Scientist: The target is a bacterial DUF4242 domain-containing protein.

Target sequence: MPTFIIERDVPGADKLSQDDLCALSAKSNAVVADLGVPYTWITSYVAGDKLYCVHEAPSADVIREHAERGGFPANRITEVAAVIGPSTASQGRGK

Starting antibody Fv: VH: EVQLVESGGGLVQPGGSLRLSCAASGFSFSVSEIHWVRQAPGKGLEWVAYIWAVFGRISYADSVKGRFTISADTSKNTAYLQMNSLRAEDTAVYYCARENYDGRDPSPLSFDYWGQGTLVTVSS VL: DIQMTQSPSSLSASVGDRVTITCRASQSKYISFAWYQQKPGKAPKLLIYSATSLQSGVPSRFSGSRSGTDFTLTISSLQPEDFATYYCQQKPSVRYITFGQGTKVEIK

Folding the sequences together gives this model.
């Protein structure tokens, strides 16, 4: 199932309290459950005036449906082509 | 404890204006969806408008678009419904309601707390 | 425009009766569906959310079910405090919410 990064413009996002983040997370979980399709919220990063959300879904259209259903901004949706990290340097041999 | 208190209802002539307030307490107001729902005497429930202040999201029922404006003041935990160009069919009890976001005991995509309502009467 | 048909519009029943109220959604693929009870002069009270889930503090004689686009509220054994008007609600999107027309439950 493809992975997507969703950028969401949220003025003052880095000032949201833990209670605020708890409430937003509960709304997202409720919308995921209501969609009735395979959908995984992996993680989200709150940084500056933005949320950077990482979701697995069948398509970008399903990502848009989650956003529209939930009322979340979805300013840019980008399919992840690859994930790299320090160990990627050693993976050129199929291990 | 969660509370929603409506105020600002009253008698007004057709074409007049009125502003309703929904004072909220006991929850994270700015990240909560606040709705207005009205009920004409002897009639059913009609959704009117909603605001989600954190995202600047606002929506209206077709029957009130262009005449009603919803807004919020997060420093006062209060939502407002400005009603202009009022008509007789706007006569109703107006409720404000919270869409539930309690992560421990959620009732998702539904209205778990309602105010007591405020009566708006539009009559010549 | 998403339409819901709630039936019946009214019914008469005796204490202890099993009561069934149905809402039919015409064009929604979503199952976010709620049932509310309203007594005269009072705000609505949430009974059932997500079509089948019982709200905290609501008696277990209330239940919700779904078959395709048909949503049903059942009261297994009607009590005197259950005489009220019942509304279904659907939220097909964040920008659009609809209620059923209501079902008045009266004592026979």

All structures and binding changes here are a model's predictions, not observations.

Numbering sequentially along each chain, with H: for heavy, L: for light and target residues unprefixed, what comes of H:arginine 57 to glutamine, L:isoleucine 31 to asparagine and L:lysine 91 to arginine together?

Colleague: H:Arg57 hydrogen bonds to the Gly71 backbone, L:Ile31 grazes Asp34, and L:Lys91 bonds through its backbone to Arg69, close to the like-charged Lys27. Predicted binding is stronger, so this variant becomes the incumbent. H:Gln57 keeps its bond and packs against Gly71, L:Asn31 makes a backbone hydrogen bond with Asp34, and L:Arg91 adds one to the Arg69 backbone. Any of these could contribute.

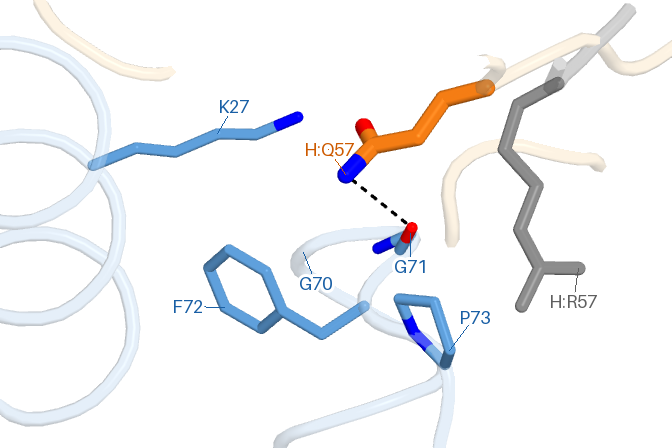
H:arginine 57 to glutamine near Gly71, Phe72 and Pro73, with the old side chain gray, the new one orange and target residues blue. Dashes in these pictures mark polar contacts in a single prediction; the text follows the consensus of the predictions, so the two can differ.

Scientist: What about H:serine 30 to histidine, H:phenylalanine 55 to lysine and H:tyrosine 101 to glutamine?

Colleague: H:Ser30 hydrogen bonds to Asp20, H:Phe55 rests against Leu16, Asp20 and Leu24, and H:Tyr101 lies along helix residues Ala23, Ala26 and Lys27. The variant is predicted to bind far worse. The model finds no reliable arrangement for the complex. Putting a charge among leucines is a plausible cost, but the substitutions cannot be separated.

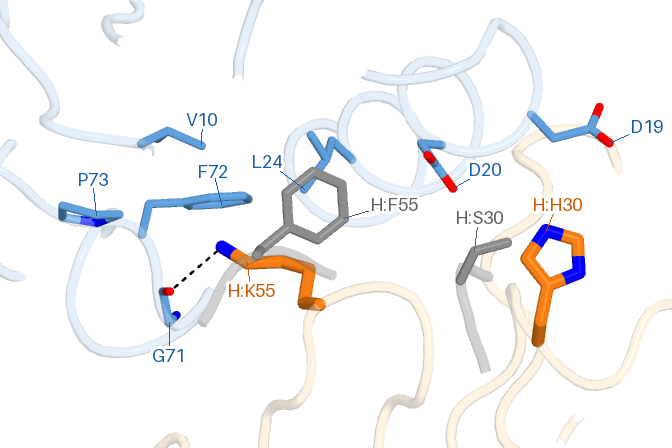
H:phenylalanine 55 to lysine and H:serine 30 to histidine, with Val10, Asp20, Leu24 and Phe72.

Scientist: And L:tyrosine 30 to phenylalanine, in CDR-L1?

Colleague: The tyrosine hydrogen bonds to Glu65 and leans on Arg69. The substitution is predicted to be harmless, with no gain to carry forward. Phenylalanine keeps the Arg69 packing but lacks the hydroxyl, which suggests the Glu65 bond is worth little.

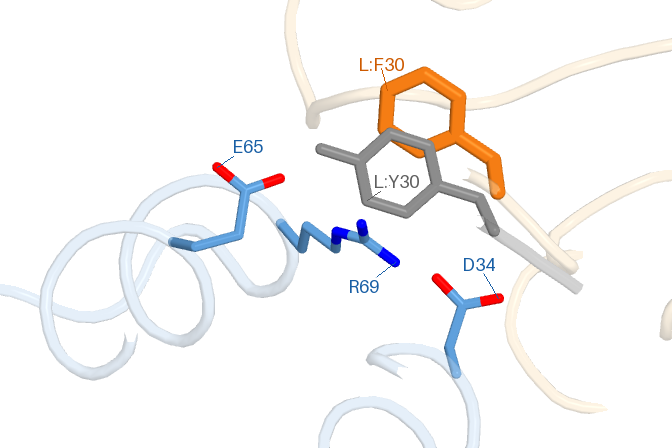
L:tyrosine 30 to phenylalanine beside Asp34, Glu65 and Arg69.

Scientist: Suppose we combine H:valine 54 to isoleucine, H:leucine 109 to tryptophan and L:asparagine 31 to leucine.

Colleague: H:Val54 only skims Leu16 and Asp20, H:Leu109 packs against Asp34, and L:Asn31 has its backbone bond to Asp34. This scores level with the incumbent, which stays. H:Ile54 reaches Val10 and Leu16, while H:Trp109 spreads over Lys27, Ala30, Val31 and Arg69 and bonds to Asp34. L:Leu31 retains the backbone bond, which needs no particular side chain. Losses elsewhere, including L:Ser32's backbone bond to Asp34, may offset the added packing.

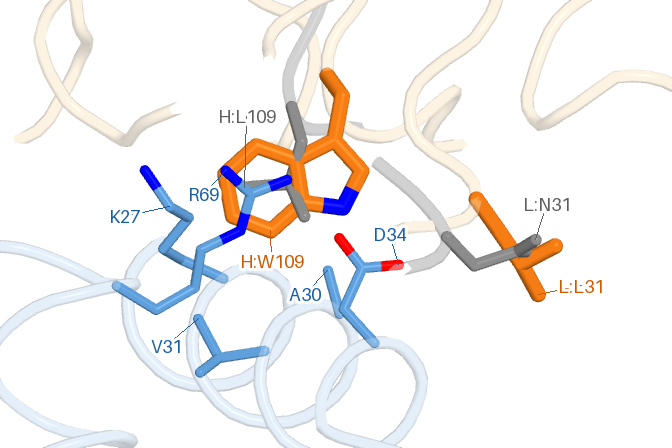
H:leucine 109 to tryptophan and L:asparagine 31 to leucine, with Lys27, Ala30, Val31, Asp34 and Arg69.

Scientist: How does H:tyrosine 101 to valine fare alone?

Colleague: That CDR-H3 ring covers Ala23, Ala26 and Lys27. Predicted binding is about the same, and tyrosine is kept. Valine reaches only Ala23, so the ring seems dispensable, although new contacts nearby, such as H:Ser28 with Asp20 and H:Val31 with Leu24, may compensate.

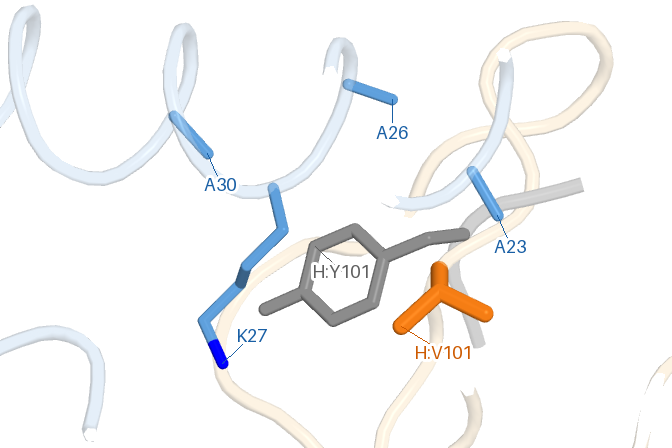
H:tyrosine 101 to valine against Ala23, Ala26, Lys27 and Ala30.

Scientist: What happens with H:tryptophan 52 to phenylalanine, in CDR-H2?

Colleague: In the incumbent, the tryptophan sits against Ala23 and Lys27. The variant is predicted to bind better and takes over as incumbent. H:Phe52 packs against Leu24, Lys27 and Gly71, so the smaller ring probably fits well between the helix and the Gly71 loop. H:Ser28 also bonds to Asp20 and H:Val31 meets Leu24, but those contacts appeared with H:Val101 too, without a net gain.

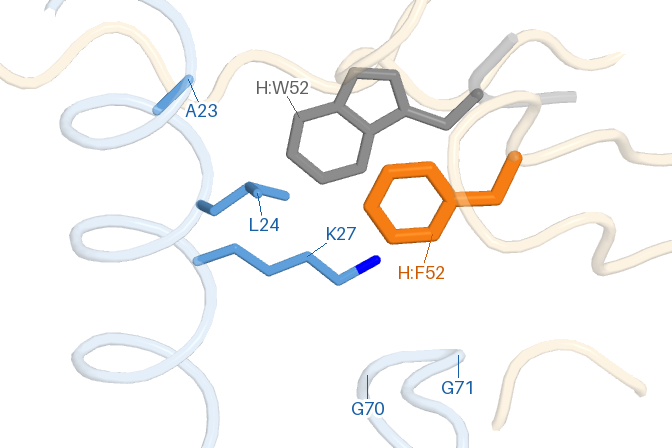
H:tryptophan 52 to phenylalanine among Ala23, Leu24, Lys27 and Gly71.

Scientist: Now take H:phenylalanine 52 to glutamate, L:tyrosine 30 to arginine and L:proline 92 to glutamine.

Colleague: H:Phe52 has the packing just described, L:Tyr30 contacts Asp34, Glu65 and Arg69, and L:Pro92 bonds through its backbone to Arg69. By the model, this variant is much less likely to bind. H:Glu52 hardly reaches Lys27 and gives up Leu24 and Gly71. L:Arg30 forms a salt bridge with Glu65, but L:Lys29 loses its own, and the new charge lies near Arg69. L:Gln92 preserves the backbone bond. I suspect the lost ring at H:52, though this variant does not isolate it.

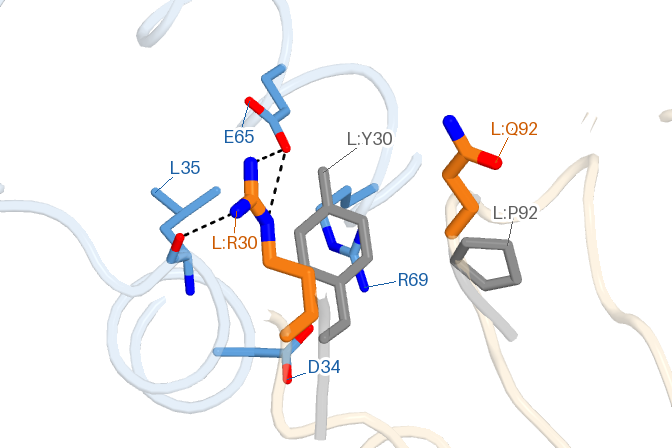
L:tyrosine 30 to arginine and L:proline 92 to glutamine, with Asp34, Leu35, Glu65 and Arg69.

Scientist: What does H:phenylalanine 55 to leucine do?

Colleague: This CDR-H2 ring now occupies a hydrophobic patch formed by Val10, Leu24, Phe72 and Pro73. The substitution is predicted to be harmful, so phenylalanine stays. Leucine misses Pro73, H:Val31 shifts away from Asp20 and Leu24, and H:Ser28 loses its bond. Being hydrophobic is apparently not enough here, and the patch seems to need the ring's size and shape.

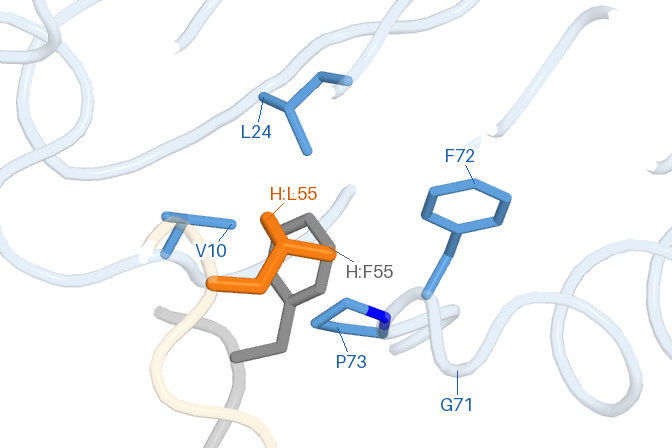
H:phenylalanine 55 to leucine facing Val10, Leu24, Phe72 and Pro73.

Scientist: And L:valine 94 to phenylalanine, in CDR-L3?

Colleague: Valine makes only glancing contact with Glu68, Arg69, Gly70 and Gly71, where a target helix ends. The variant scores above the incumbent and replaces it. L:Phe94 packs against Glu68 and Gly71, and its backbone hydrogen bonds to that of Glu68. L:Ser93 gains a bond to Glu68, and both it and L:Arg95 pack there. The larger side chain probably fills spare room and settles the whole loop against the helix end.

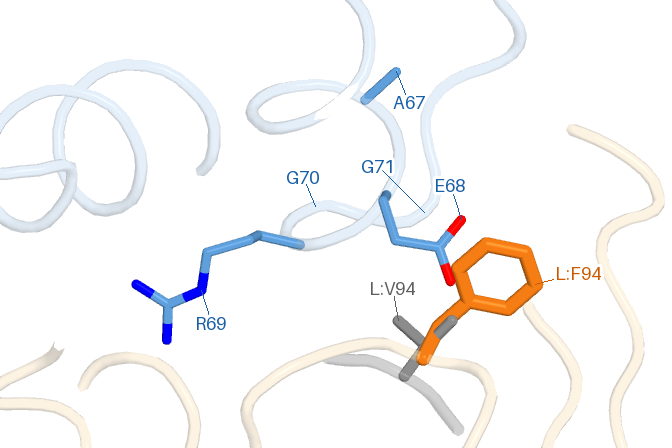
L:valine 94 to phenylalanine near Glu68, Arg69, Gly70 and Gly71.

Scientist: What about L:tyrosine 30 to valine?

Colleague: The tyrosine packs against Asp34, Glu65 and Arg69, and bonds to Glu65. Predicted binding is essentially unchanged, and the incumbent stands. Valine has no lasting contact with the target, and the backbones of L:Arg91 and L:Pro92 lose their bonds to Arg69. New packing on Asp34 by H:Leu109 and L:Asn31 may make up for this, but the contacts do not fully explain the tolerance.

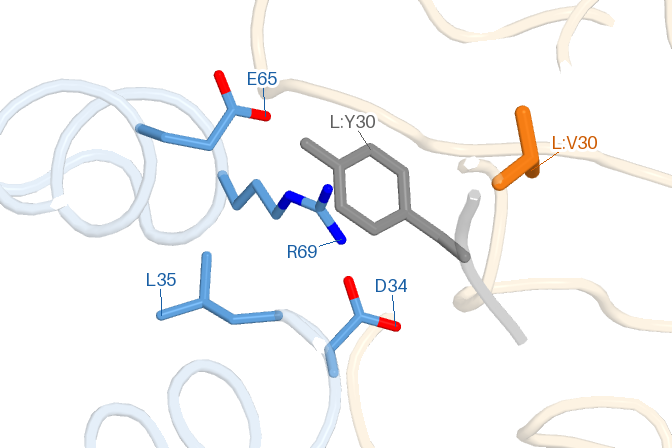
L:tyrosine 30 to valine with Asp34, Leu35, Glu65 and Arg69.

Scientist: How about L:proline 92 to leucine?

Colleague: The proline's contact is its backbone hydrogen bond to Arg69. The substitution is predicted to be neutral and is not adopted. Leucine makes the same bond, as glutamine did, so the side chain probably matters little. L:Ser93 loses its bond to Glu68 at no evident cost.

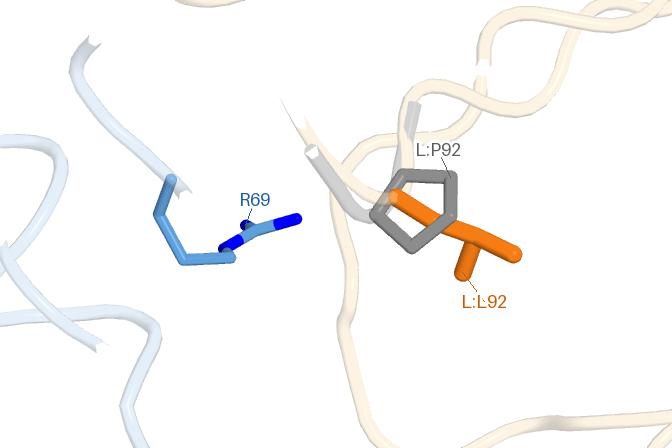
L:proline 92 to leucine next to Arg69.

Scientist: And H:glutamine 57 to alanine?

Colleague: In the current incumbent, the glutamine just brushes Gly71, Phe72 and Pro73. The variant scores about the same, so glutamine remains. Alanine still packs against Gly71, suggesting that a long polar side chain is unnecessary here.

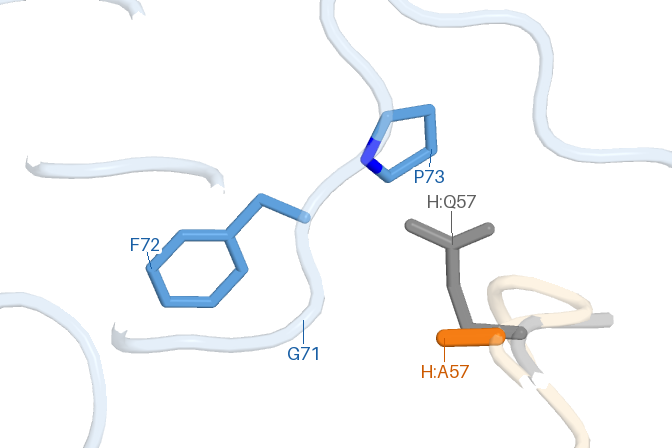
H:glutamine 57 to alanine beside Gly71, Phe72 and Pro73.

Scientist: What follows from H:valine 31 to glutamine, in CDR-H1?

Colleague: The valine nestles against Asp20 and Leu24. Predicted binding is much weaker. Glutamine lies against Asp19 and Ala23 instead, H:Ser28 loses its bond to Asp20, and H:Phe52 comes off Leu24 and Gly71. The longer, polar side chain probably cannot fit the valine's place and displaces its neighbours. New contacts elsewhere, including an H:Gln57 bond to the Gly71 backbone, do not make up the loss.

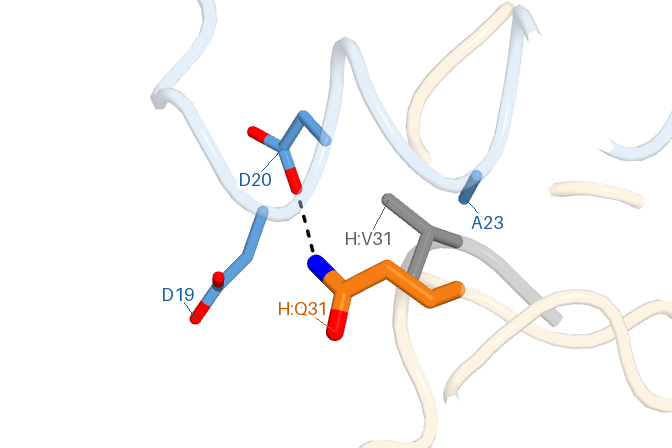
H:valine 31 to glutamine near Asp19, Asp20 and Ala23, with the old binder laid onto the new pose.

Scientist: What about L:serine 93 to alanine?

Colleague: The serine packs against Glu68 and hydrogen bonds to it. This variant is predicted to bind worse. Alanine scarcely reaches Glu68, and both L:Phe94's backbone bond and L:Arg95's packing there disappear. Since the serine's bond was lost harmlessly with L:Leu92, the cost more likely comes from the wider loosening of the loop.

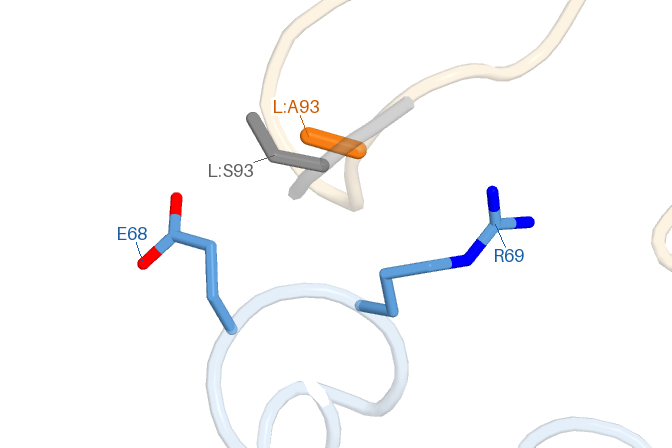
L:serine 93 to alanine with Glu68 and Arg69.

Scientist: And L:arginine 95 to phenylalanine?

Colleague: The arginine lies against Glu68 and forms a salt bridge with it. The variant scores below the incumbent. Phenylalanine finds no stable contact, L:Ser93 lets go of Glu68, and L:Arg91 loses its bond to the Arg69 backbone. A neutral ring cannot replace the charge pairing, which probably helps hold the loop in place.

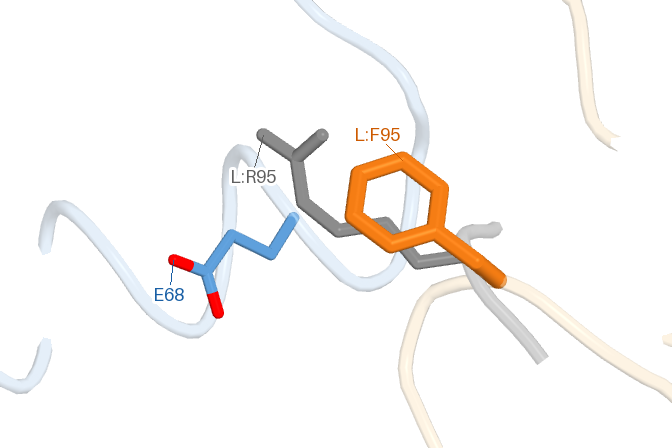
L:arginine 95 to phenylalanine near Glu68.

Scientist: Consider H:phenylalanine 55 to valine, L:arginine 91 to lysine and L:serine 93 to alanine together.

Colleague: H:Phe55 spans Val10, Leu24, Phe72 and Pro73, L:Arg91 hydrogen bonds with Arg69, and L:Ser93 holds Glu68. The combination is predicted to be very harmful. H:Val55 reaches only Val10, L:Lys91 retains just the bond from its own backbone, and L:Ala93 leaves Glu68. Shrinking H:55 and removing the serine's hydroxyl were each unfavorable alone, so the damage may add up. The lysine's share is unknown.

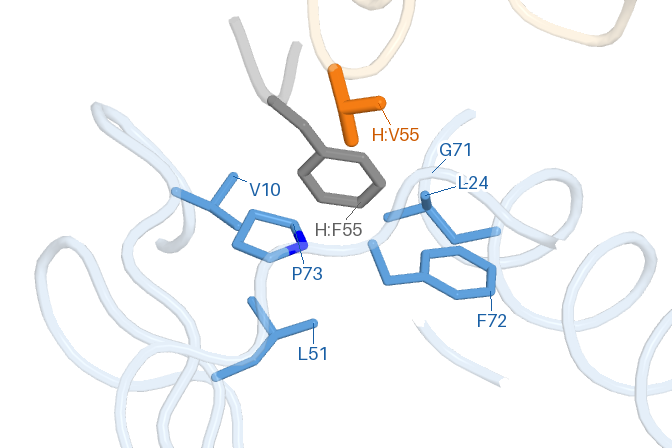
H:phenylalanine 55 to valine with Val10, Leu24, Leu51, Phe72 and Pro73.

Scientist: What does H:aspartate 102 to serine change?

Colleague: This CDR-H3 aspartate makes only faint contact with Ala23. Predicted binding stays about level, and the incumbent is kept. Serine is equally marginal, so the charge seems to matter little at this edge of the interface.

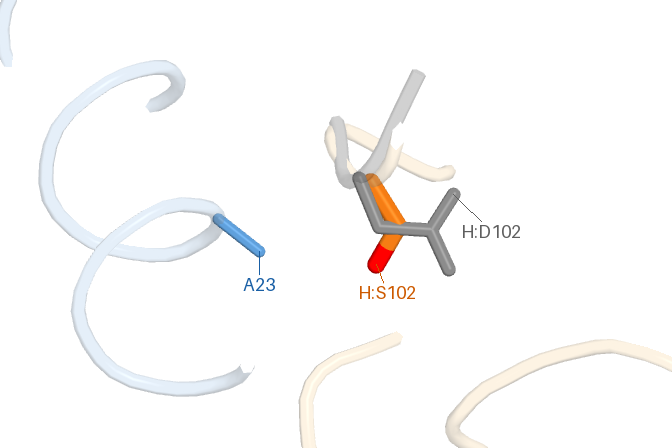
H:aspartate 102 to serine near Ala23.

Scientist: Which design comes out best overall?

Colleague: The one carrying H:Phe52, H:Gln57, L:Asn31, L:Arg91 and L:Phe94, which is predicted to bind far better than the starting antibody, with a confidently modelled interface.

Its sequence: VH: EVQLVESGGGLVQPGGSLRLSCAASGFSFSVSEIHWVRQAPGKGLEWVAYIFAVFGQISYADSVKGRFTISADTSKNTAYLQMNSLRAEDTAVYYCARENYDGRDPSPLSFDYWGQGTLVTVSS VL: DIQMTQSPSSLSASVGDRVTITCRASQSKYNSFAWYQQKPGKAPKLLIYSATSLQSGVPSRFSGSRSGTDFTLTISSLQPEDFATYYCQQRPSFRYITFGQGTKVEIK

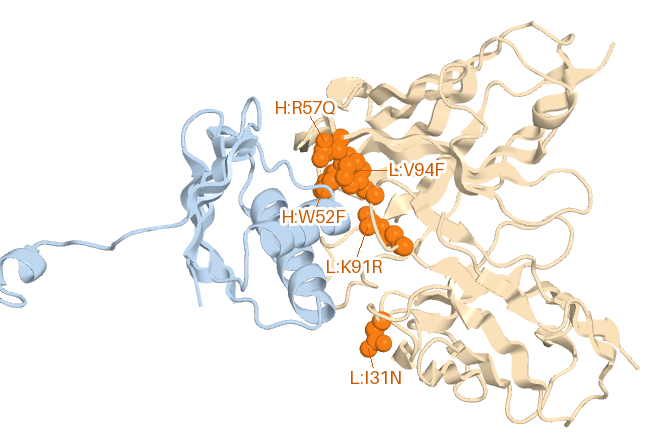
The whole final complex, with the target pale blue, the binder pale orange and side chains that differ from the start as orange spheres.

Scientist: So what does this target want from a binder?

Colleague: The predictions favor closely fitted hydrophobic side chains around Leu24: compact valine at H:31, phenylalanine rather than tryptophan at H:52, and phenylalanine at H:55 to cover Val10, Phe72 and Pro73. They also favor a CDR-L3 seated on Glu68, with serine at L:93, an aromatic ring at L:94 and positively charged arginine at L:95. H:Glu33 pairs with Lys27 and L:Ser32 bonds to Asp34 and Arg69, though neither was varied.

There appears to be more freedom at H:57, H:101, H:102, L:30 and L:92, and extra contacts alone do not guarantee a predicted gain. The predictions argue against shrinking H:55, putting a long polar residue at H:31, or loosening the hold on Glu68. Charges at H:52 and H:55 also look risky, although they were tried only alongside other substitutions.